# Minibinder substitutions against a mycobacterial FHA protein

The target is a pSer/pThr/pTyr-binding forkhead-associated (FHA) protein from Mycobacteriales, possibly a single domain of it. The site consists mostly of loops that mix charged, polar and hydrophobic side chains.

Target sequence: MANITADRELFDRMRAREGPDAERVEFPSFYPERRIPLDGNDFLIGKHSASQGLLPEIDLGTAPVDIGVSRSHARLHIDGDTVTVTDLGSTNGTSLNGSDDVIEPETAIPLRSGDRIHVGGWTTITVTRESA

Starting minibinder, 89 residues: GRLRALIERIFRVLRAIVETQARYAIEDARQLIREWKRTGGAQGSREELIAKVQNAVRLHLEDLVITLEGQIAHSLEEVRRLVAEELAQ

Co-folded model of the target and the binder:
């Protein structure tokens, strides 16, 4: 299960870091609850793009839009009990669990249940293993 | 007040969305032209390149409309929530 939230602490950290999109990103006053079942093997995190033929399973181009998220930002891969995240060369990077450091691009990083993926200016994706 | 700040923020967000889409369109158009030049026109005639660039820009404009429609709906809900909250005080 992936739970997507607007993360004020991430926004404040990104604003302080003054990254490429920092002054253009605005924090939304509400974020509708988004829970996406992780019932397949590959989930693109990004934004829909007709010109590039992208239909992300985790589409952060739906409102409210986080302009700090790249069209092809990151990928979740699920193989049995193993879950990894890979940054796909995103403009603003991908970080985990509140870290100030971004993960190495094109490198699969294993995740545990409850791990948080930070993308864009304020978007946090929490990955949990749910017993069904 | 809070309403003025929210409305100003809404328009800054819409502007940022447009600017981001414009950057994507420019990058994609430039890449099409660069690749055509690199291959010495092997991918088609000059007229075919022009049509390809026009189509890429068209697709970006279509994406922009869809994105803005969704964002406008979200922004109006932000306004509704703020006003309802203010009236409850």
């Amino acid at each position: 299960m992936a739970n997507i939230t607007a993360d004020r602490e991430l926004f404040d950290r990104m604003r302080a870091r003054e990254g490429p999109d920092a002054e253009r990103v605005e924090f939304p006053s509400f974020y509708p609850e988004r829970r996406i079942p992780l019932d397949g093997n590959d989930f693109l995190i990004g934004k829909h793009s007709a010109s590039q033929g992208l239909l992300p399973e985790i589409d952060l181009g739906t409102a409210p839009v986080d302009i700090g998220v790249s069209r092809s930002h990151a990928r979740l891969h699920i193989d049995g009990d193993t879950v990894t995240v890979t940054d796909l060369g995103s403009t603003n990077g991908t970080s985990l669990n509140g870290s100030d450091d971004v993960i190495e691009p094109e490198t699969a990083i294993p995740l545990r249940s409850g791990d948080r993926i930070h993308v864009g200016g304020w978007t946090t994706i929490t990955v949990t293993r749910e017993s069904a | 007040g809070r309403l003025r700040a929210l409305i100003e923020r809404i328009f800054r967000v819409l502007r940022a969305i447009v600017e981001t889409q414009a950057r994507y369109a420019i990058e994609d158009a430039r890449q099409l032209i660069r690749e055509w030049k690199r291959t010495g026109g092997a991918q088609g005639s000059r007229e075919e390149l022009i049509a390809k660039v026009q189509n890429a820009v068209r697709l970006h404009l279509e994406d922009l409309v869809i994105t803005l429609e969704g964002q406008i709906a979200h922004s109006l809900e932000e306004v509704r929530r703020l006003v309802a909250e203010e009236l409850a005080q």

None of these binders has been made or assayed; all structures and outcomes are computed. Each round modifies the baseline, meaning the best design so far, and every substitution is in the binder.

At the start, binder helix 1 meets target residues including R24, E26, V65 and R71. Helix 2 reaches from the target's A50 and S51 to its S29 and F30.

## Round 1: R12→F/E19→Y

The short version for R12→F/E19→Y: likely worse binding. In helix 1, R12 and E19 form salt bridges with target E26 and R24, respectively. F12 rests against both but offers no charge, and Y19 finds no lasting partner. Binder A16 and T20 also lose their hydrogen bonds to target R24. Lost charge pairing is a plausible cause, though neither substitution is isolated.

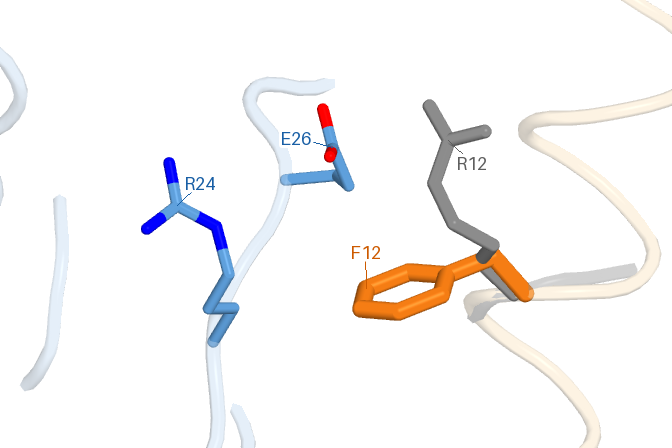
R12→F beside target R24 and E26, with the old side chain in gray, the new one in orange and target residues in blue. Only one of the repeated predictions is pictured each time, with dashes for its possible hydrogen bonds; the description keeps to bonds found in a majority of the models.

## Round 2: D63→V/E77→F

With D63→V/E77→F, the binder is predicted to hold the target far less firmly. In helix 2, D63 hydrogen-bonds to the backbone of target A50, and E77 lies against target F30. Valine's side chain cannot make that bond, but the variant cannot be placed reliably on the target, so the cause is uncertain.

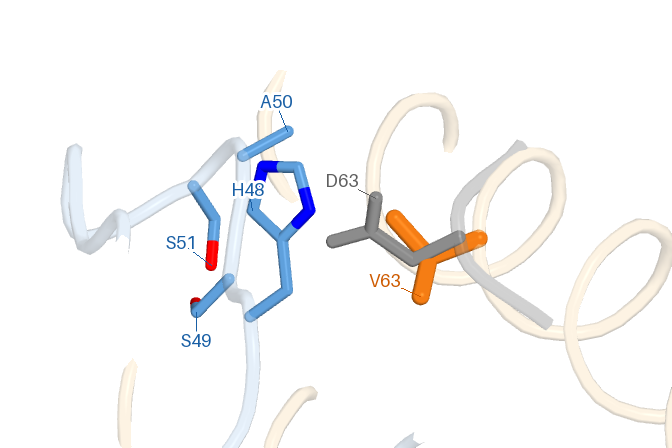
D63→V with target H48, S49, A50 and S51.

## Round 3: R23→A/R81→E

The R23→A/R81→E variant is computed to be a weaker binder than the baseline. R23 in helix 1 pairs with target D21 while sitting near the like-charged target R24, and R81 in helix 2 leans on target F30. Neither replacement keeps a stable contact, perhaps because both are shorter. Either loss could contribute.

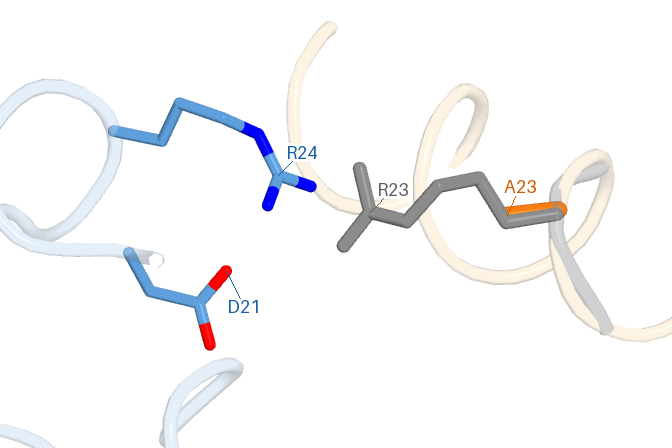
R23→A with target D21 and R24.

## Round 4: R12→E

R12→E is expected to render the binder less potent at binding the target. The salt bridge to target E26 disappears, as does the one between binder E27 and target R71. An acid facing E26 is probably repelled, which, together with round 1, suggests that position 12 suits a positive charge.

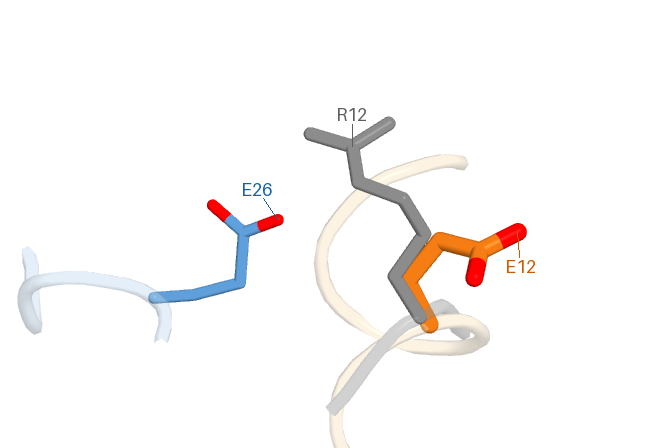
R12→E with target E26.

## Round 5: E78→H

Introduce E78→H and what you get is a predicted decline in binding. E78 in helix 2 hydrogen-bonds to both the side chain and the backbone of target S29. Histidine keeps the side-chain bond and still touches target S29 and F30, but misses the backbone. Binder A16 also parts from target I67. A carboxylate seems better suited to gripping this loop.

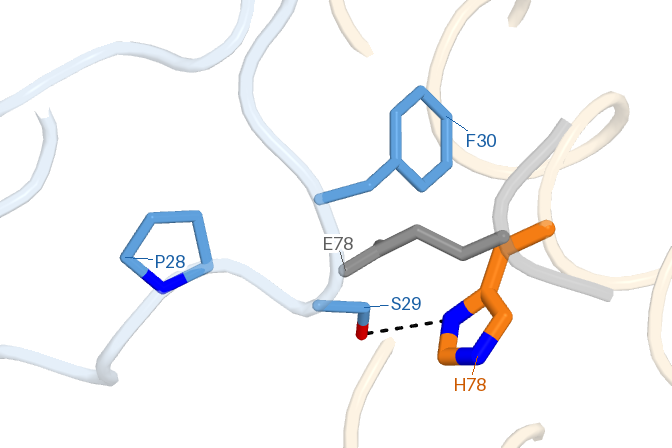
E78→H with target P28, S29 and F30.

## Round 6: R23→K/E86→L

The short version for R23→K/E86→L: likely no change in binding. K23 gives up the salt bridge to target D21 but also avoids target R24, effects that may cancel. Position 86 in helix 2 makes no lasting contact either way. Binder Y24 and L59 lose packing against target K47 and A50, respectively, at no evident cost. The baseline stays.

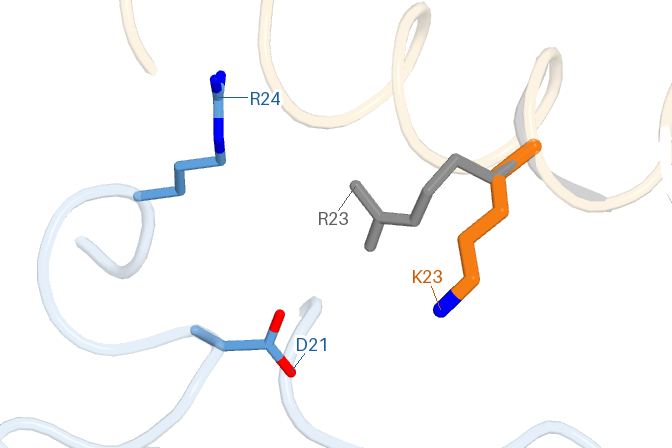
R23→K with target D21 and R24.

## Round 7: I17→F

With I17→F, the modelled binder holds the target much less firmly. I17 in helix 1 makes a hydrophobic contact with target V65. The variant yields no trustworthy bound arrangement to inspect. Since phenylalanine is also hydrophobic, the likely problem is a ring too bulky for the space.

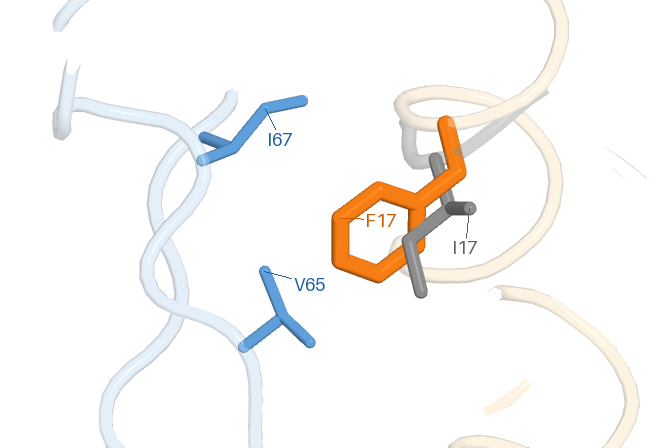
I17→F with target V65 and I67.

## Round 8: D63→V/E77→L

The D63→V/E77→L variant is predicted to be a far weaker binder than the baseline. Its placement is too uncertain to show what becomes of the contacts with target A50 and F30. Suspicion falls on V63, which is shared with round 2 and is both nonpolar and a poor helix former. However, both rounds also remove E77.

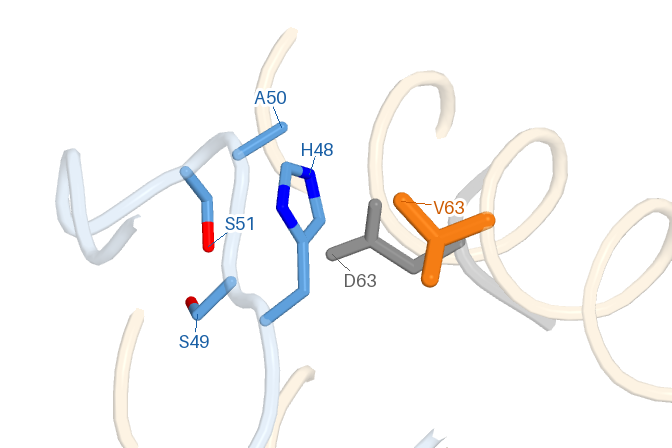
D63→V near target H48, S49, A50 and S51.

## Round 9: D63→E/H74→F

D63→E/H74→F is predicted to make the binder more potent at binding the target. The longer E63 keeps the hydrogen bond to the backbone of target A50 and now rests on target S49, although binder L59 loses touch with A50.

Further along helix 2, F74 gives up histidine's hydrogen bond to the backbone of target F30. It retains packing against target F30, A63 and P64 and adds P28. This nonpolar patch plausibly prefers a hydrophobic ring, but the gain cannot be assigned to either substitution alone. Both enter the baseline.

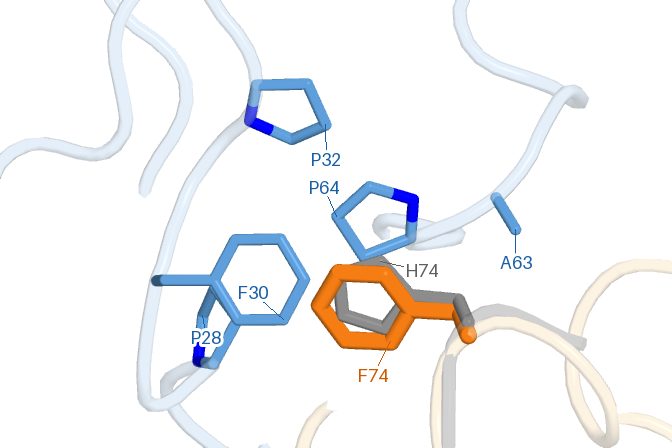
H74→F with target P28, F30, P32, A63 and P64.

## Round 10: Q43→G

Introduce Q43→G and what you get is no computed shift in binding. Neither residue engages the target from this binder loop, and loops often tolerate glycine. The baseline keeps Q43.

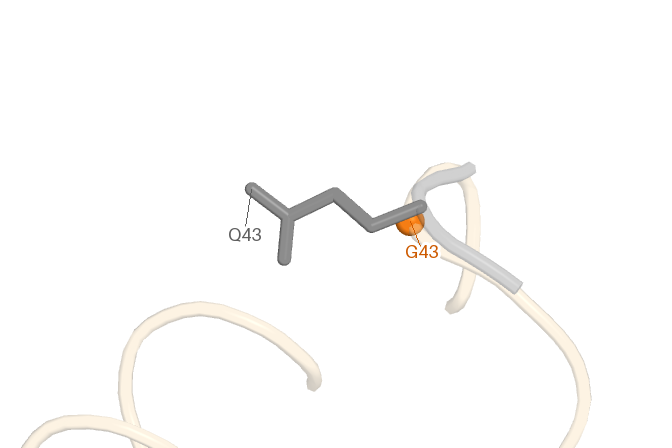
Q43→G, with no target residue near enough to draw.

## Round 11: F74→K/E77→L

The short version for F74→K/E77→L: likely much worse binding. Both original residues touch target F30, and the variant has no dependable bound structure. Placing a charged lysine in the nonpolar patch is probably costly, though L77 may contribute too.

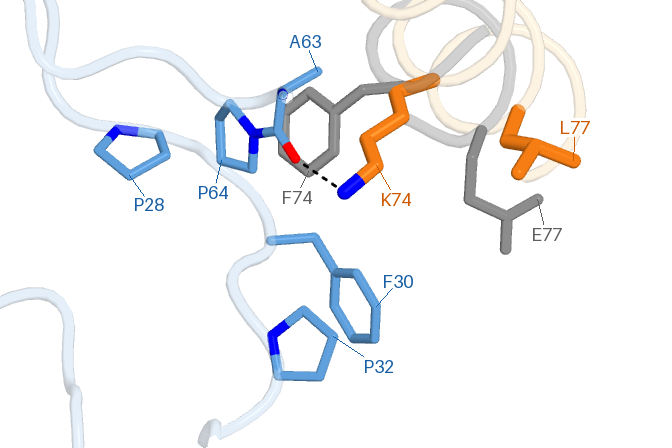
F74→K/E77→L with target P28, F30, P32, A63 and P64.

## Round 12: H60→F/E77→M

With H60→F/E77→M, the binder is expected to hold the target less firmly. In helix 2, F60 still touches target S51 but lacks histidine's hydrogen bond to it. M77 preserves the contact with target F30. A large nonpolar ring may suit the polar surroundings of S51 poorly, but its effect cannot be separated from that of replacing E77.

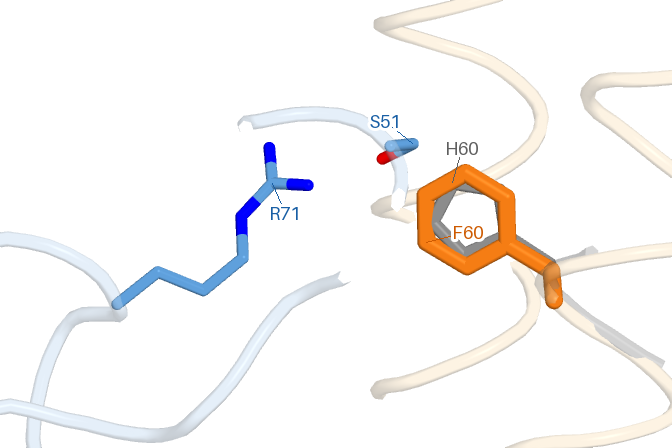
H60→F with target S51 and R71.

## Round 13: E48→D

The E48→D variant is no different from the baseline in predicted binding. This helix 2 position keeps its charge and has no persistent target contact before or after, which fits the neutral result. E48 stays.

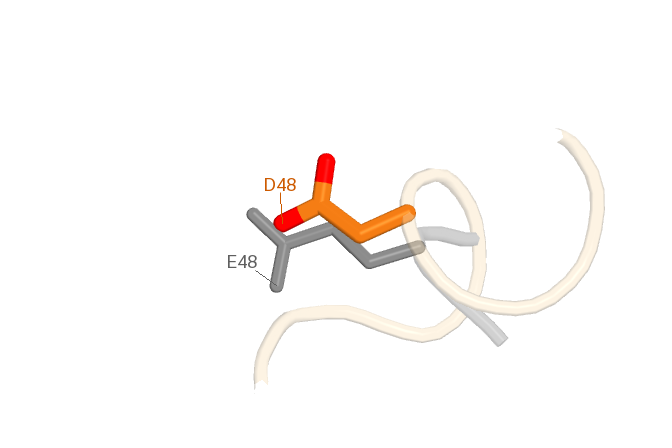
E48→D, with no target residue close enough to show.

## Round 14: E77→P

E77→P is computed to leave the binder less potent at binding the target. Position 77 loses its contact with target F30, and the disturbance spreads. Binder F74 leaves target P28, while binder E78 loses its packing on F30 and its bond to the backbone of target S29. Proline probably distorts helix 2 where it meets this loop.

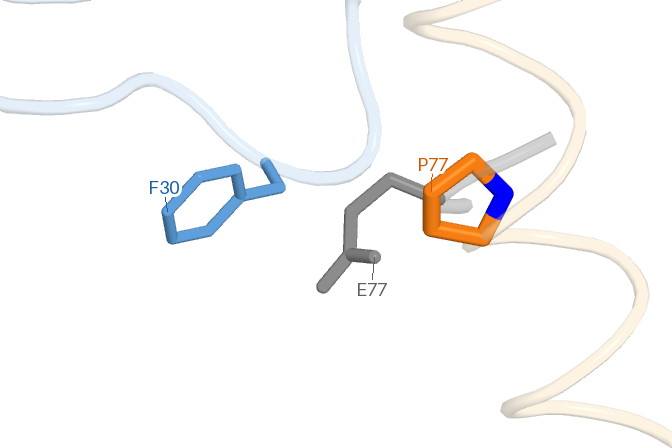
E77→P with target F30.

## Round 15: R23→K

Introduce R23→K alone and the prediction is no shift in binding. In this baseline, R23 sits near target R24 without a salt bridge to target D21, and K23 engages neither. Relieving the like-charge approach apparently gains little, and R23 is retained.

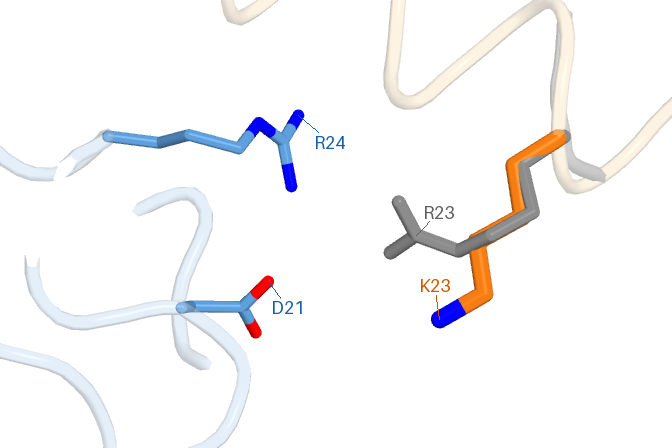
R23→K near target D21 and R24.

## Round 16: Y24→E/R81→I

The short version for Y24→E/R81→I: likely unchanged binding. In helix 1, E24 replaces tyrosine's hydrogen bond and packing at target K47 with a salt bridge, and still touches target R71. I81 maintains contact with target F30. Elsewhere, binder R9 gains a hydrogen bond to target S29, and binder L59 regains target A50. The exchanges may roughly balance, and neither substitution is carried forward.

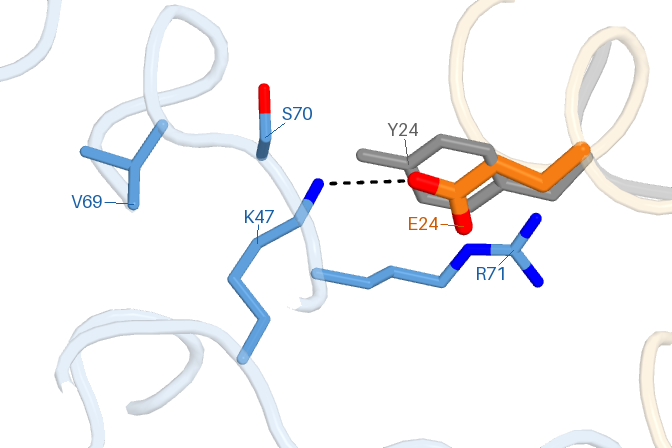
Y24→E with target K47, V69, S70 and R71.

## Round 17: A16→K

With A16→K, the binder is predicted to hold the target less firmly. A16 in helix 1 sits against target I67 and hydrogen-bonds through its backbone to target R24. Lysine keeps the I67 contact, but R24 loses that bond, its salt bridge to binder E19 and its hydrogen bond to binder T20. The long, positive side chain probably displaces R24 through crowding or repulsion.

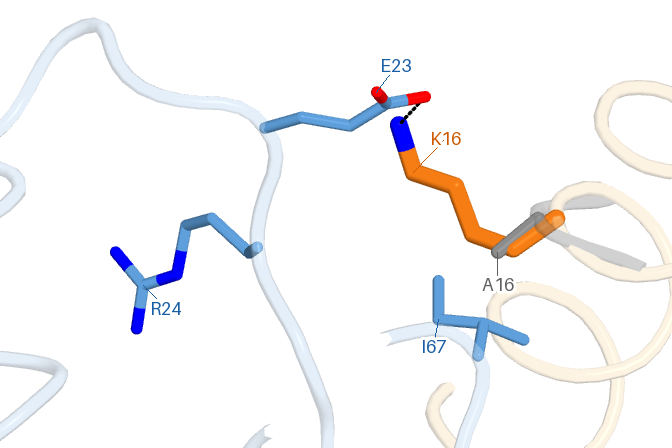
A16→K with target E23, R24 and I67.

## Round 18: H60→N

The H60→N variant is modelled as a stronger binder than the baseline. Asparagine gives up the hydrogen bond to target S51 and only grazes that residue and target R71, so its own contacts do not explain the gain. However, binder Q31 now hydrogen-bonds to target Q52, and binder L59 again meets target A50. A smaller polar residue may let its neighbours settle closer. N60 joins the baseline.

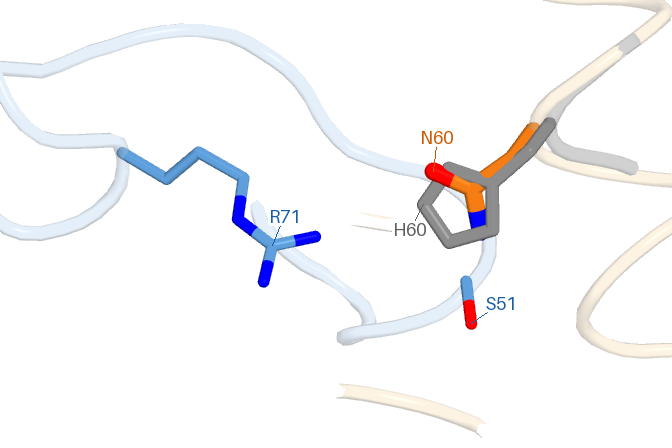
H60→N with target S51 and R71.

## The design with H60→N/D63→E/H74→F

The best design overall combines the substitutions from rounds 9 and 18. It is predicted to bind far better than the starting design, with a confidently modelled interface. In this complex, binder E63 hydrogen-bonds to target H48 instead of A50, and binder D28 also reaches target Q52.

Final sequence: GRLRALIERIFRVLRAIVETQARYAIEDARQLIREWKRTGGAQGSREELIAKVQNAVRLNLEELVITLEGQIAFSLEEVRRLVAEELAQ

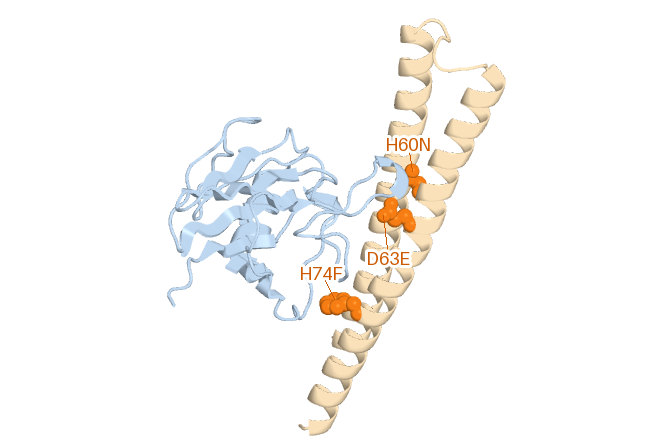
The whole final complex, with the target in pale blue, the binder in pale orange and side chains that differ from the start as orange spheres.

## What this target wants from a binder

On binder helix 1, the predictions favor complementary charges around a compact hydrophobic centre. A positive residue at 12 pairs with target E26, while acids at 27 and 28 face target R71. A small residue at 16 appears to leave room for binder E19 and T20 to hold target R24, and isoleucine at 17 fits against target V65.

On helix 2, they favor a small polar residue at 60 and glutamate at 78 for target S29. Glutamate at 63 and phenylalanine at 74 are favored as a pair, with the ring covering target P28, F30, A63 and P64. Binder E77 and R81 complete the packing around F30.

The predictions argue against an acid at 12, lysine at 16, phenylalanine at 17, proline at 77 and histidine at 78. Valine at 63, lysine at 74 and phenylalanine at 60 also look unfavorable, although each appears only alongside a substitution at 77.